# Mutations in a nanobody against the OCT domain of Obg

The nanobody covered a surface of the OCT domain of the GTPase Obg from Dictyoglomus thermophilum where helices, strands and loops bring together aliphatic, aromatic and charged side chains. All structures and outcomes described here were computed, and none was measured in an experiment.

Target sequence: IQETKEGRVETEEIPEVIREKDLWILKDKKTESLANKLDLYNPQAFSYFSNYIKRRGIIKLINRAKVKDGEKIKIGDYIFKYNA

Starting nanobody: QLQLVESGGGLVQPGGSLRLSCEASGFDVRYVNTGWYRQAPGKQRELVAFILGRVRIRYADSVKGRFTISRDNAKNTVYLQMNSLRPEDTAIYYCAAVELTFFGPDYYWGKGTPVTVSS

This is the structural model for those sequences.
């Protein structure tokens, strides 16, 4: 009965950035799914995606993870080069 | 650091063939979109053929069925096989690499290799 009140809602995902070997990985199903639906080399699609990840706090999350200049971040099927 | 060196351009008669090569250094062609653009005198640079990500290939409509892009991962080299060449294919052909960043795609260009299709 000494259970904490911190219940985890398994259906709701909190975005994470994790390090695997020589690559950072964004873990967020909604962001990954959106990226995979878009051609991010198209400027209009990129602008839409960029606004989405800004509003969802993904850019702030990446900054807090201390990703260094030139390191790679995987989001869905795409690999981004981080520019500090 | 990131370098692209084109070769294989030249003068060819209509209906002829050429094979362009682009040797890359400073990055791995498997993980950076690499391909070909061209620019005719007085015109904007245009997409010809591009390998997107790991598997997707895109061609300009004007070259479909005549041009084939391919990649040799061991040599870190991208090729453009150009068949059934026409005078309107005359241009400087540029190898290009595109890295996706959070500010958009960054383009890197070779010096270009001229192709002239003329009788």
């Amino acid at each position: 009965i000494q259970e904490t009140k911190e219940g985890r809602v398994e259906t709701e995902e909190i975005p994470e950035v994790i390090r695997e070997k020589d690559l950072w990985i964004l873990k967020d199903k909604k962001t990954e799914s959106l990226a995979n639906k878009l051609d991010l080399y198209n400027p209009q699609a990129f602008s839409y995606f960029s606004n989405y990840i800004k509003r969802r706090g993904i850019i702030k999350l990446i900054n807090r993870a201390k990703v260094k200049d030139g390191e790679k971040i995987k989001i869905g099927d795409y690999i981004f080069k981080y520019n500090a | 650091q990131l370098q692209l060196v084109e070769s294989g351009g030249g003068l060819v008669q209509p209906g002829g063939s050429l094979r362009l090569s682009c040797e890359a250094s400073g990055f791995d062609v498997r993980y950076v979109n690499t391909g070909w653009y061209r620019q005719a005198p007085g015109k904007q640079r245009e997409l010809v053929a591009f390998i997107l990500g790991r598997v997707r290939i895109r061609y300009a409509d004007s070259v479909k069925g005549r041009f084939t892009i391919s990649r040799d991962n061991a040599k870190n080299t991208v090729y453009l096989q150009m068949n059934s060449l026409r005078p309107e294919d005359t241009a400087i052909y540029y190898c290009a690499a595109v890295e996706l960043t959070f500010f958009g795609p960054d383009y890197y260009w070779g010096k270009g290799t001229p192709v002239t299709v003329s009788s």

Residues are numbered sequentially along each chain, without an antibody numbering scheme. Each trial was made on, and compared with, the working design, meaning the best one up to that point.

## 1. Positions 98, 100 and 102

The first trial changed the binder's CDR3: valine 98 to phenylalanine, leucine 100 to tyrosine and phenylalanine 102 to tyrosine. Val98 had rested on target Tyr41. Leu100 had contacted target Leu40, Tyr41, Phe46, Tyr78 and Phe80, with a backbone hydrogen bond to Lys81. Phe102 had sat among target Ile53, Ile59, Ile62, Ile73, Ile75, Phe80 and Tyr82.

The combination was predicted to be severely damaging and was dropped. No reliable binding geometry emerged. Crowding or the burial of hydroxyl groups in nonpolar surroundings may have been responsible, but no single mutation could be blamed.

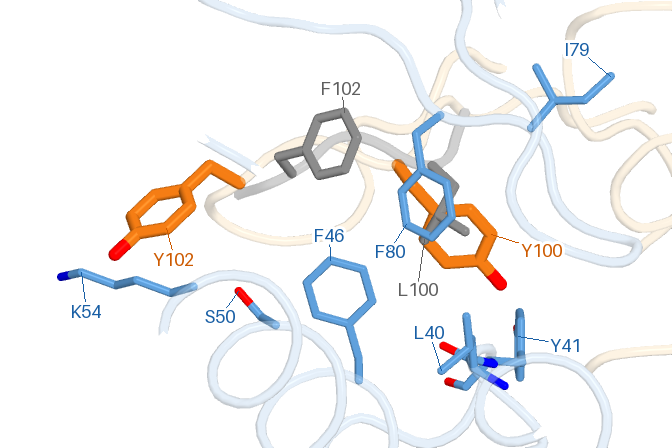
Binder leucine 100 and phenylalanine 102, each mutated to tyrosine (old side chains gray, new orange), with target residues including Leu40, Tyr41, Phe46 and Phe80 in blue. Each close-up shows one of several predicted models, with close polar atoms joined by dashes; the description keeps to bonds found in a majority of the models.

## 2. Positions 100, 103 and 104

The binder mutations were leucine 100 to phenylalanine, phenylalanine 103 to leucine and glycine 104 to methionine. Leu100 had occupied its largely aromatic patch, Phe103 had lain against target Asn83, and Gly104 had grazed target Phe46.

This set was predicted to be tolerated, with no real gain, and was not kept. Phe100 preserved the leucine's contacts, suggesting room for a nonpolar ring, while Leu103 and Met104 only brushed the target. Target Tyr41 lost binder Asn33 and Val98 as partners but gained Leu47.

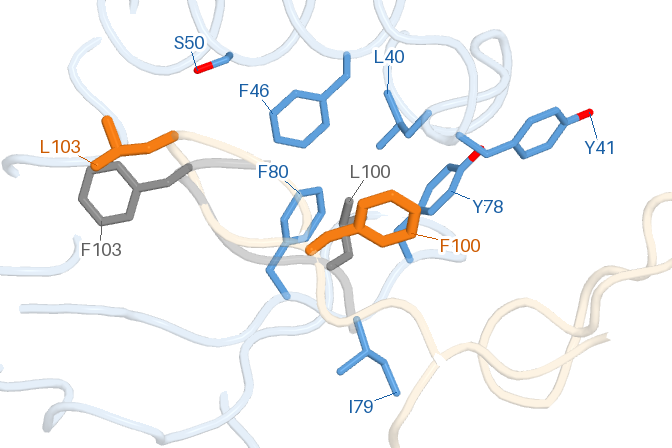
Binder leucine 100 to phenylalanine and phenylalanine 103 to leucine, with target Leu40, Phe46, Ser50, Tyr78 and Phe80.

## 3. Positions 100, 102 and 104

This trial took binder leucine 100 to methionine, phenylalanine 102 to methionine and glycine 104 to phenylalanine. The first two had filled the target's aromatic patch and isoleucine-rich pocket, and the glycine had skimmed target Phe46.

The predicted effect was strongly damaging, so the working design stood. The complex was too uncertain to assign contacts. Flexible methionines may have filled these sites poorly, or losing glycine may have strained the loop, although trial 2 had accommodated methionine at 104.

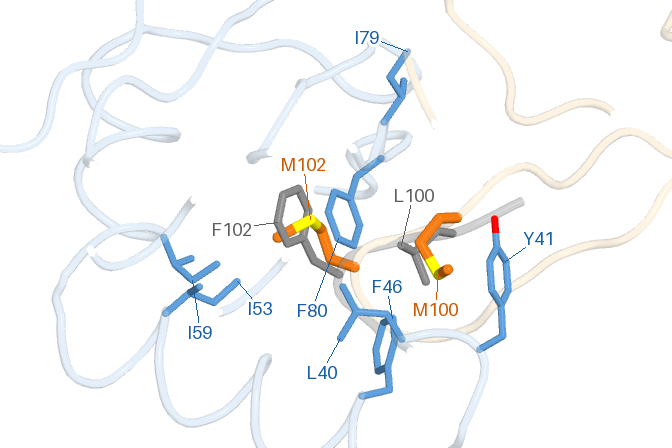
Binder leucine 100 and phenylalanine 102, each mutated to methionine, with target Leu40, Phe46, Ile53, Ile59 and Phe80.

## 4. Position 33

A single CDR1 mutation, asparagine 33 to tryptophan, replaced a residue that had touched and hydrogen-bonded to target Tyr41.

It was predicted to be tolerated but neutral, and was not adopted. Trp33 still lay against target Tyr41 and bonded to it through the binder backbone. Elsewhere, binder Tyr31 reached target Lys74, and binder Arg56 reached target Leu38 and Tyr78. The position apparently accepted bulk, but the added contacts brought no benefit.

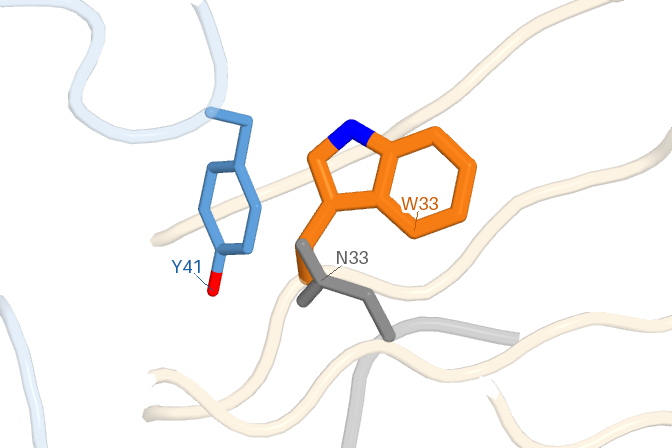
Binder asparagine 33 to tryptophan, with target Tyr41.

## 5. Positions 103 and 105

In CDR3, phenylalanine 103 to aspartate was paired with proline 105 to alanine. The phenylalanine had contacted target Asn83, and the proline had only just reached target Tyr41.

Predicted to be tolerated without improvement, the pair was left behind. Asp103 grazed target Phe46, Ala105 had no lasting contact, and binder Asp106 gained a salt bridge to target Lys81. Exchanging a ring for a charge at so little cost suggested that position 103 was peripheral.

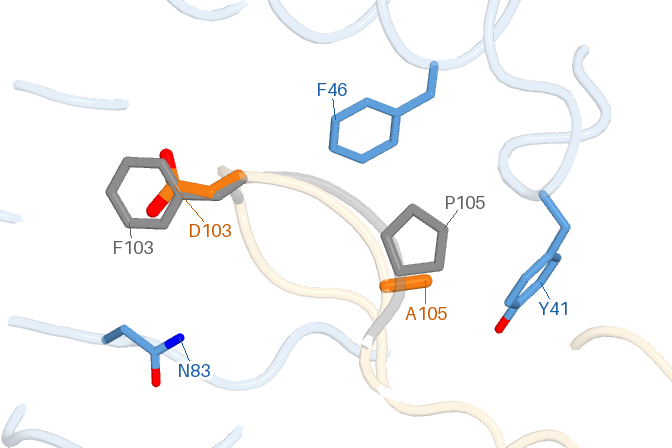
Binder phenylalanine 103 to aspartate and proline 105 to alanine, with target Tyr41, Phe46 and Asn83.

## 6. Positions 99, 102 and 103

The binder received glutamate 99 to tyrosine, phenylalanine 102 to isoleucine and phenylalanine 103 to methionine. Glu99 had formed a salt bridge with target Lys81, Phe102 had filled the pocket, and Phe103 had met target Asn83.

Together these were predicted to be highly damaging and were discarded. The binder could not be placed reliably. Tyrosine cannot supply the lost charge, and isoleucine is shorter than phenylalanine, so either mutation could have contributed.

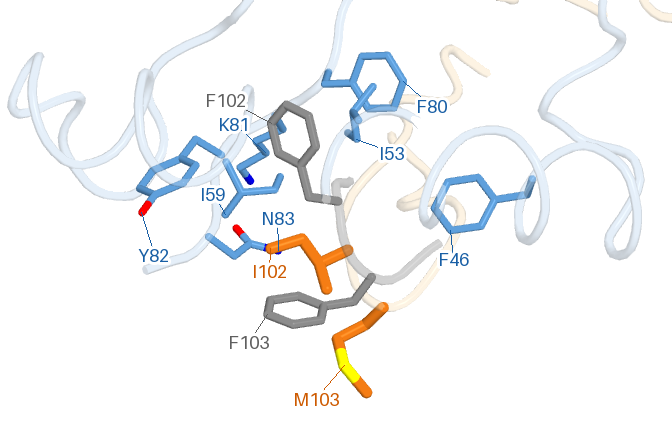
Binder phenylalanine 102 to isoleucine and phenylalanine 103 to methionine, with target Ile53, Ile59, Phe80, Tyr82 and Asn83.

## 7. Positions 33, 98 and 100

Here the binder mutations were asparagine 33 to leucine, valine 98 to aspartate and leucine 100 to valine. All three original residues had touched target Tyr41, and Leu100 had also engaged the surrounding aromatic patch.

A severely damaging effect was predicted, and the starting sequence remained the working design. No trustworthy complex was obtained. A carboxylate beside a nonpolar surface and a shortened side chain at 100 were plausible causes that this trial could not separate.

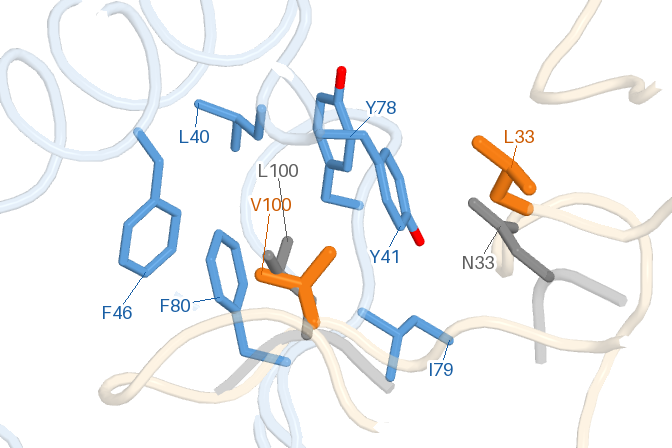
Binder leucine 100 to valine and asparagine 33 to leucine, with target Leu40, Tyr41, Phe46, Tyr78 and Phe80.

## 8. Position 101

Threonine 101 to tryptophan altered a CDR3 residue that had leaned on target Asn83.

The mutation was predicted to be damaging and was rejected. Trp101 spread across target Lys81, Tyr82 and Asn83, and binder Arg30 gained a salt bridge to target Asp22. However, binder Asn33, Leu100 and Phe102 lost their packing against target Tyr41, Leu40 and Ile53, respectively. The large ring probably shifted its neighbours out of their best fit.

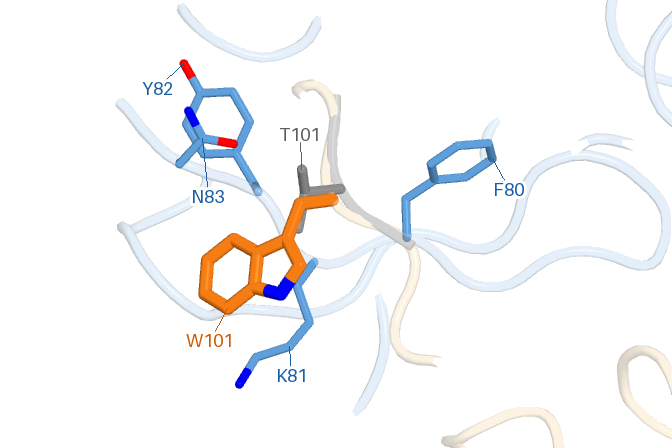
Binder threonine 101 to tryptophan, with target Phe80, Lys81, Tyr82 and Asn83.

## 9. Position 53

In CDR2, glycine 53 to serine added a side chain where there had been no consistent target contact.

The serine was predicted to be tolerated, making little difference, and was not retained. It touched target Asp77 and hydrogen-bonded to that residue's backbone. Meanwhile binder Leu100 lost target Tyr41 and binder Phe102 lost target Ile59, so gains and losses may have cancelled.

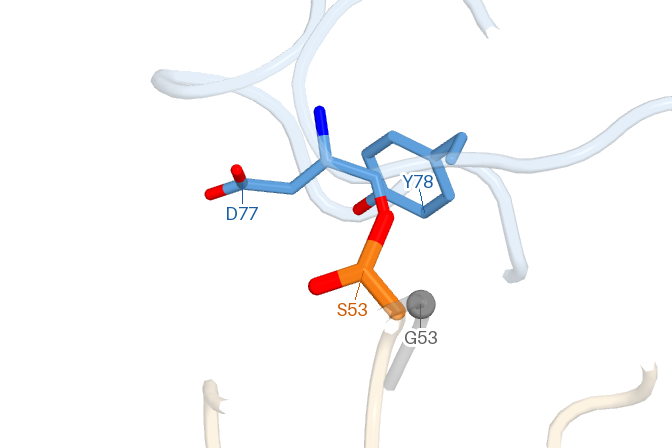
Binder glycine 53 to serine, with target Asp77 and Tyr78 and the old binder laid onto the new pose.

## 10. Positions 33, 52 and 103

This trial spanned the three CDRs: asparagine 33 to isoleucine, leucine 52 to isoleucine and phenylalanine 103 to aspartate. Asn33 had bonded to target Tyr41, Leu52 had lacked a stable partner, and Phe103 had rested on target Asn83.

The set was predicted to be strongly advantageous and became the working design. Both isoleucines lay against target Tyr41 and Tyr78, whereas Asp103 merely brushed target Phe46. Binder Pro105 settled against target Tyr41 and Phe46, and binder Tyr107 hydrogen-bonded to the Tyr41 backbone, although binder Leu100 lost that residue. Covering the two target tyrosines with branched nonpolar side chains was a likely explanation, but none of the mutations was tested alone.

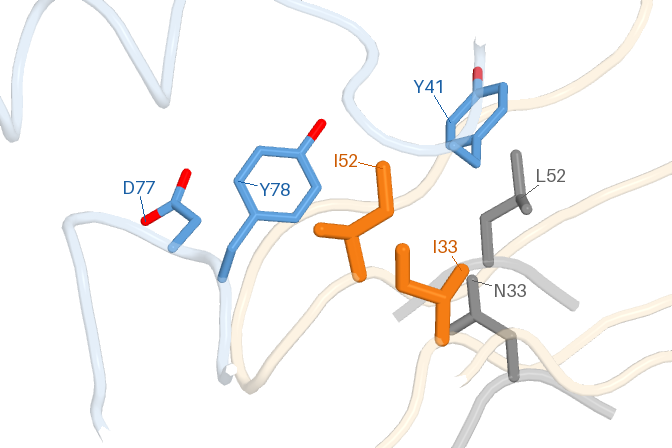
Binder asparagine 33 to isoleucine and leucine 52 to isoleucine, with target Tyr41, Asp77 and Tyr78.

## 11. Position 107

Tyrosine 107 to arginine replaced the CDR3 residue that had bonded to the backbone of target Tyr41.

Predicted to be slightly advantageous, the mutation was carried forward. Arg107 bonded to the same backbone, so the contacts did not explain the small gain.

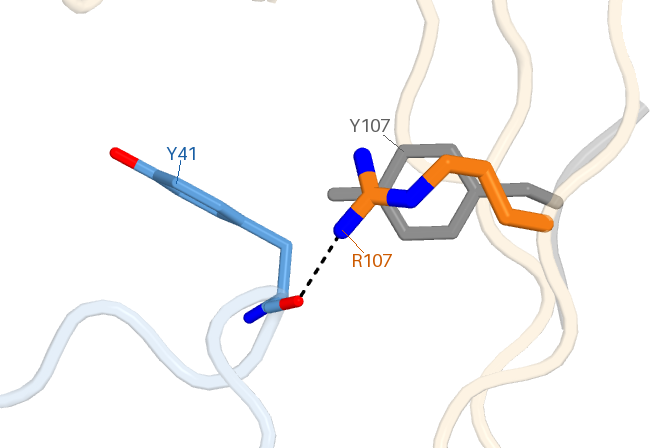
Binder tyrosine 107 to arginine, with target Tyr41.

## 12. Positions 53 and 58

Glycine 53 to serine was combined with arginine 58 to lysine, both in CDR2. Gly53 had lightly touched target Asp77, and Arg58 had formed a salt bridge with target Asp39.

The predicted effect was mildly advantageous, and both mutations joined the working design. Ser53 rested against target Asp77, while Lys58 kept the salt bridge and added a hydrogen bond to target Tyr41. Either could have helped, since the serine's neutral result in trial 9 came from a different background.

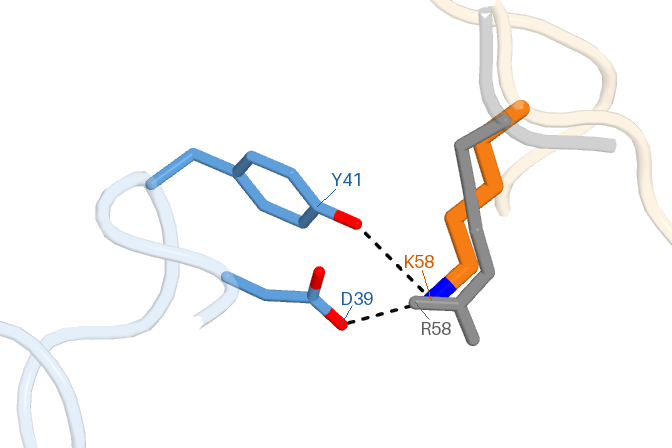
Binder arginine 58 to lysine, with target Asp39 and Tyr41.

## 13. Position 105

Proline 105 to glutamine changed a CDR3 residue that had been lying against target Phe46.

Glutamine was predicted to be tolerated with no net change, so proline stayed. Gln105 kept that contact and hydrogen-bonded to the backbone of target Leu40 and Tyr41. Losses may have offset this: target Tyr41 lost binder Ile33 and its hydrogen bond with binder Lys58, and binder Arg56 no longer packed against target Asp77.

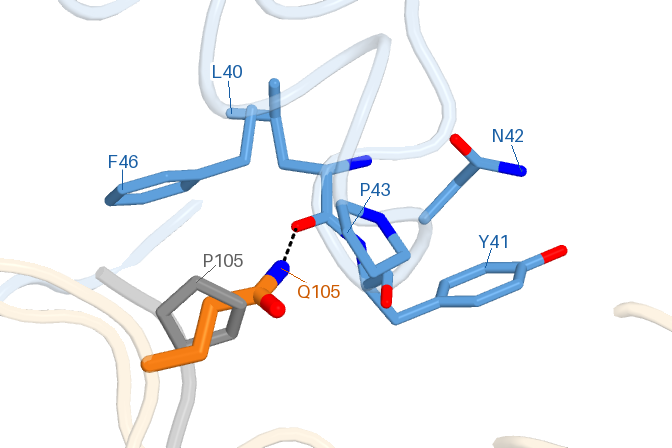
Binder proline 105 to glutamine, with target Leu40, Tyr41, Pro43 and Phe46.

## 14. Positions 31, 56 and 102

The binder mutations were tyrosine 31 to phenylalanine in CDR1, arginine 56 to leucine in CDR2 and phenylalanine 102 to tyrosine in CDR3. Tyr31 had contacted target Lys72 and Ile79. Arg56 had formed salt bridges with target Asp39 and Asp77, bonded to the backbone of Asn36 and Leu38, and touched Tyr78. Phe102 had filled the pocket.

This combination was predicted to be damaging and was set aside. Phe31 kept its partners and added target Asp22, but Leu56 touched only target Asp77 and Tyr102 only target Ile59. Binder Glu99 also lost target Lys81. The loss of arginine's polar network, a hydroxyl unsuited to the pocket, or both probably accounted for the decline.

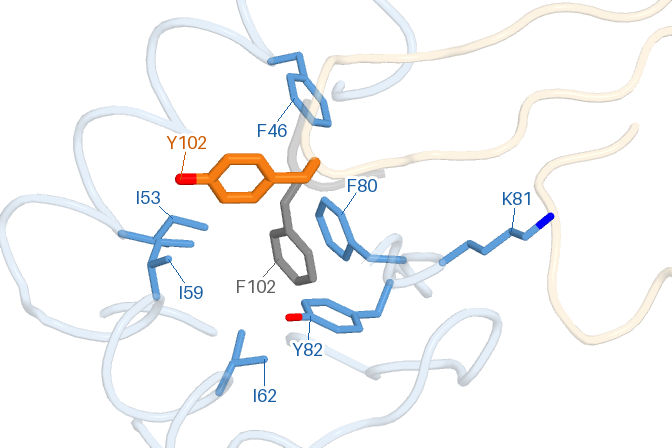
Binder phenylalanine 102 to tyrosine, with target Ile53, Ile59, Ile62, Phe80 and Tyr82.

## The final design and what the predictions favored

The best design came from trial 12 and was predicted to be far better than the start, with a confidently modelled interface. Its new residues were Ile33, Ile52, Ser53, Lys58, Asp103 and Arg107.

Final nanobody: QLQLVESGGGLVQPGGSLRLSCEASGFDVRYVITGWYRQAPGKQRELVAFIISRVRIKYADSVKGRFTISRDNAKNTVYLQMNSLRPEDTAIYYCAAVELTFDGPDRYWGKGTPVTVSS

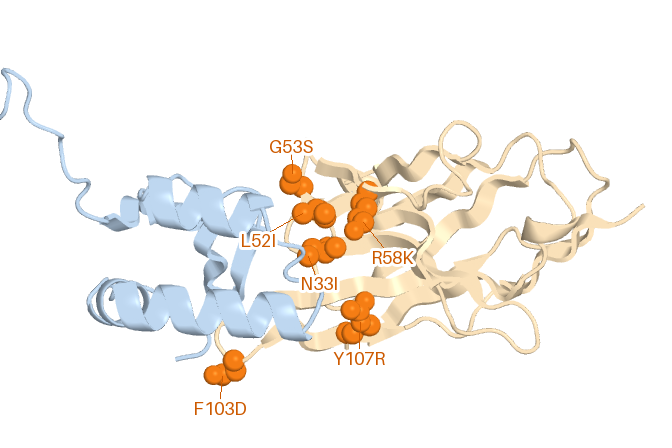
The final complex, with the target pale blue, the binder pale orange and side chains that differ from the start as orange spheres.

The predictions favored a nonpolar core, with binder Phe102 in the isoleucine-rich pocket, leucine or phenylalanine at 100 on the aromatic patch, and binder Ile33 and Ile52 over target Tyr41 and Tyr78. Complementary charges surrounded it, with binder Arg56 and Lys58 facing the target's aspartates and binder Glu99 facing target Lys81. Binder positions 103 to 105 accepted varied side chains, and arginine was slightly preferred at 107.

The predictions disfavored tryptophan at binder position 101 and every combination that replaced Phe102, Val98, Glu99 or Arg56, although none of those four was mutated alone. Overall, they favored preserving the fit of CDR3 while extending nonpolar cover over the target's Tyr41 and Tyr78.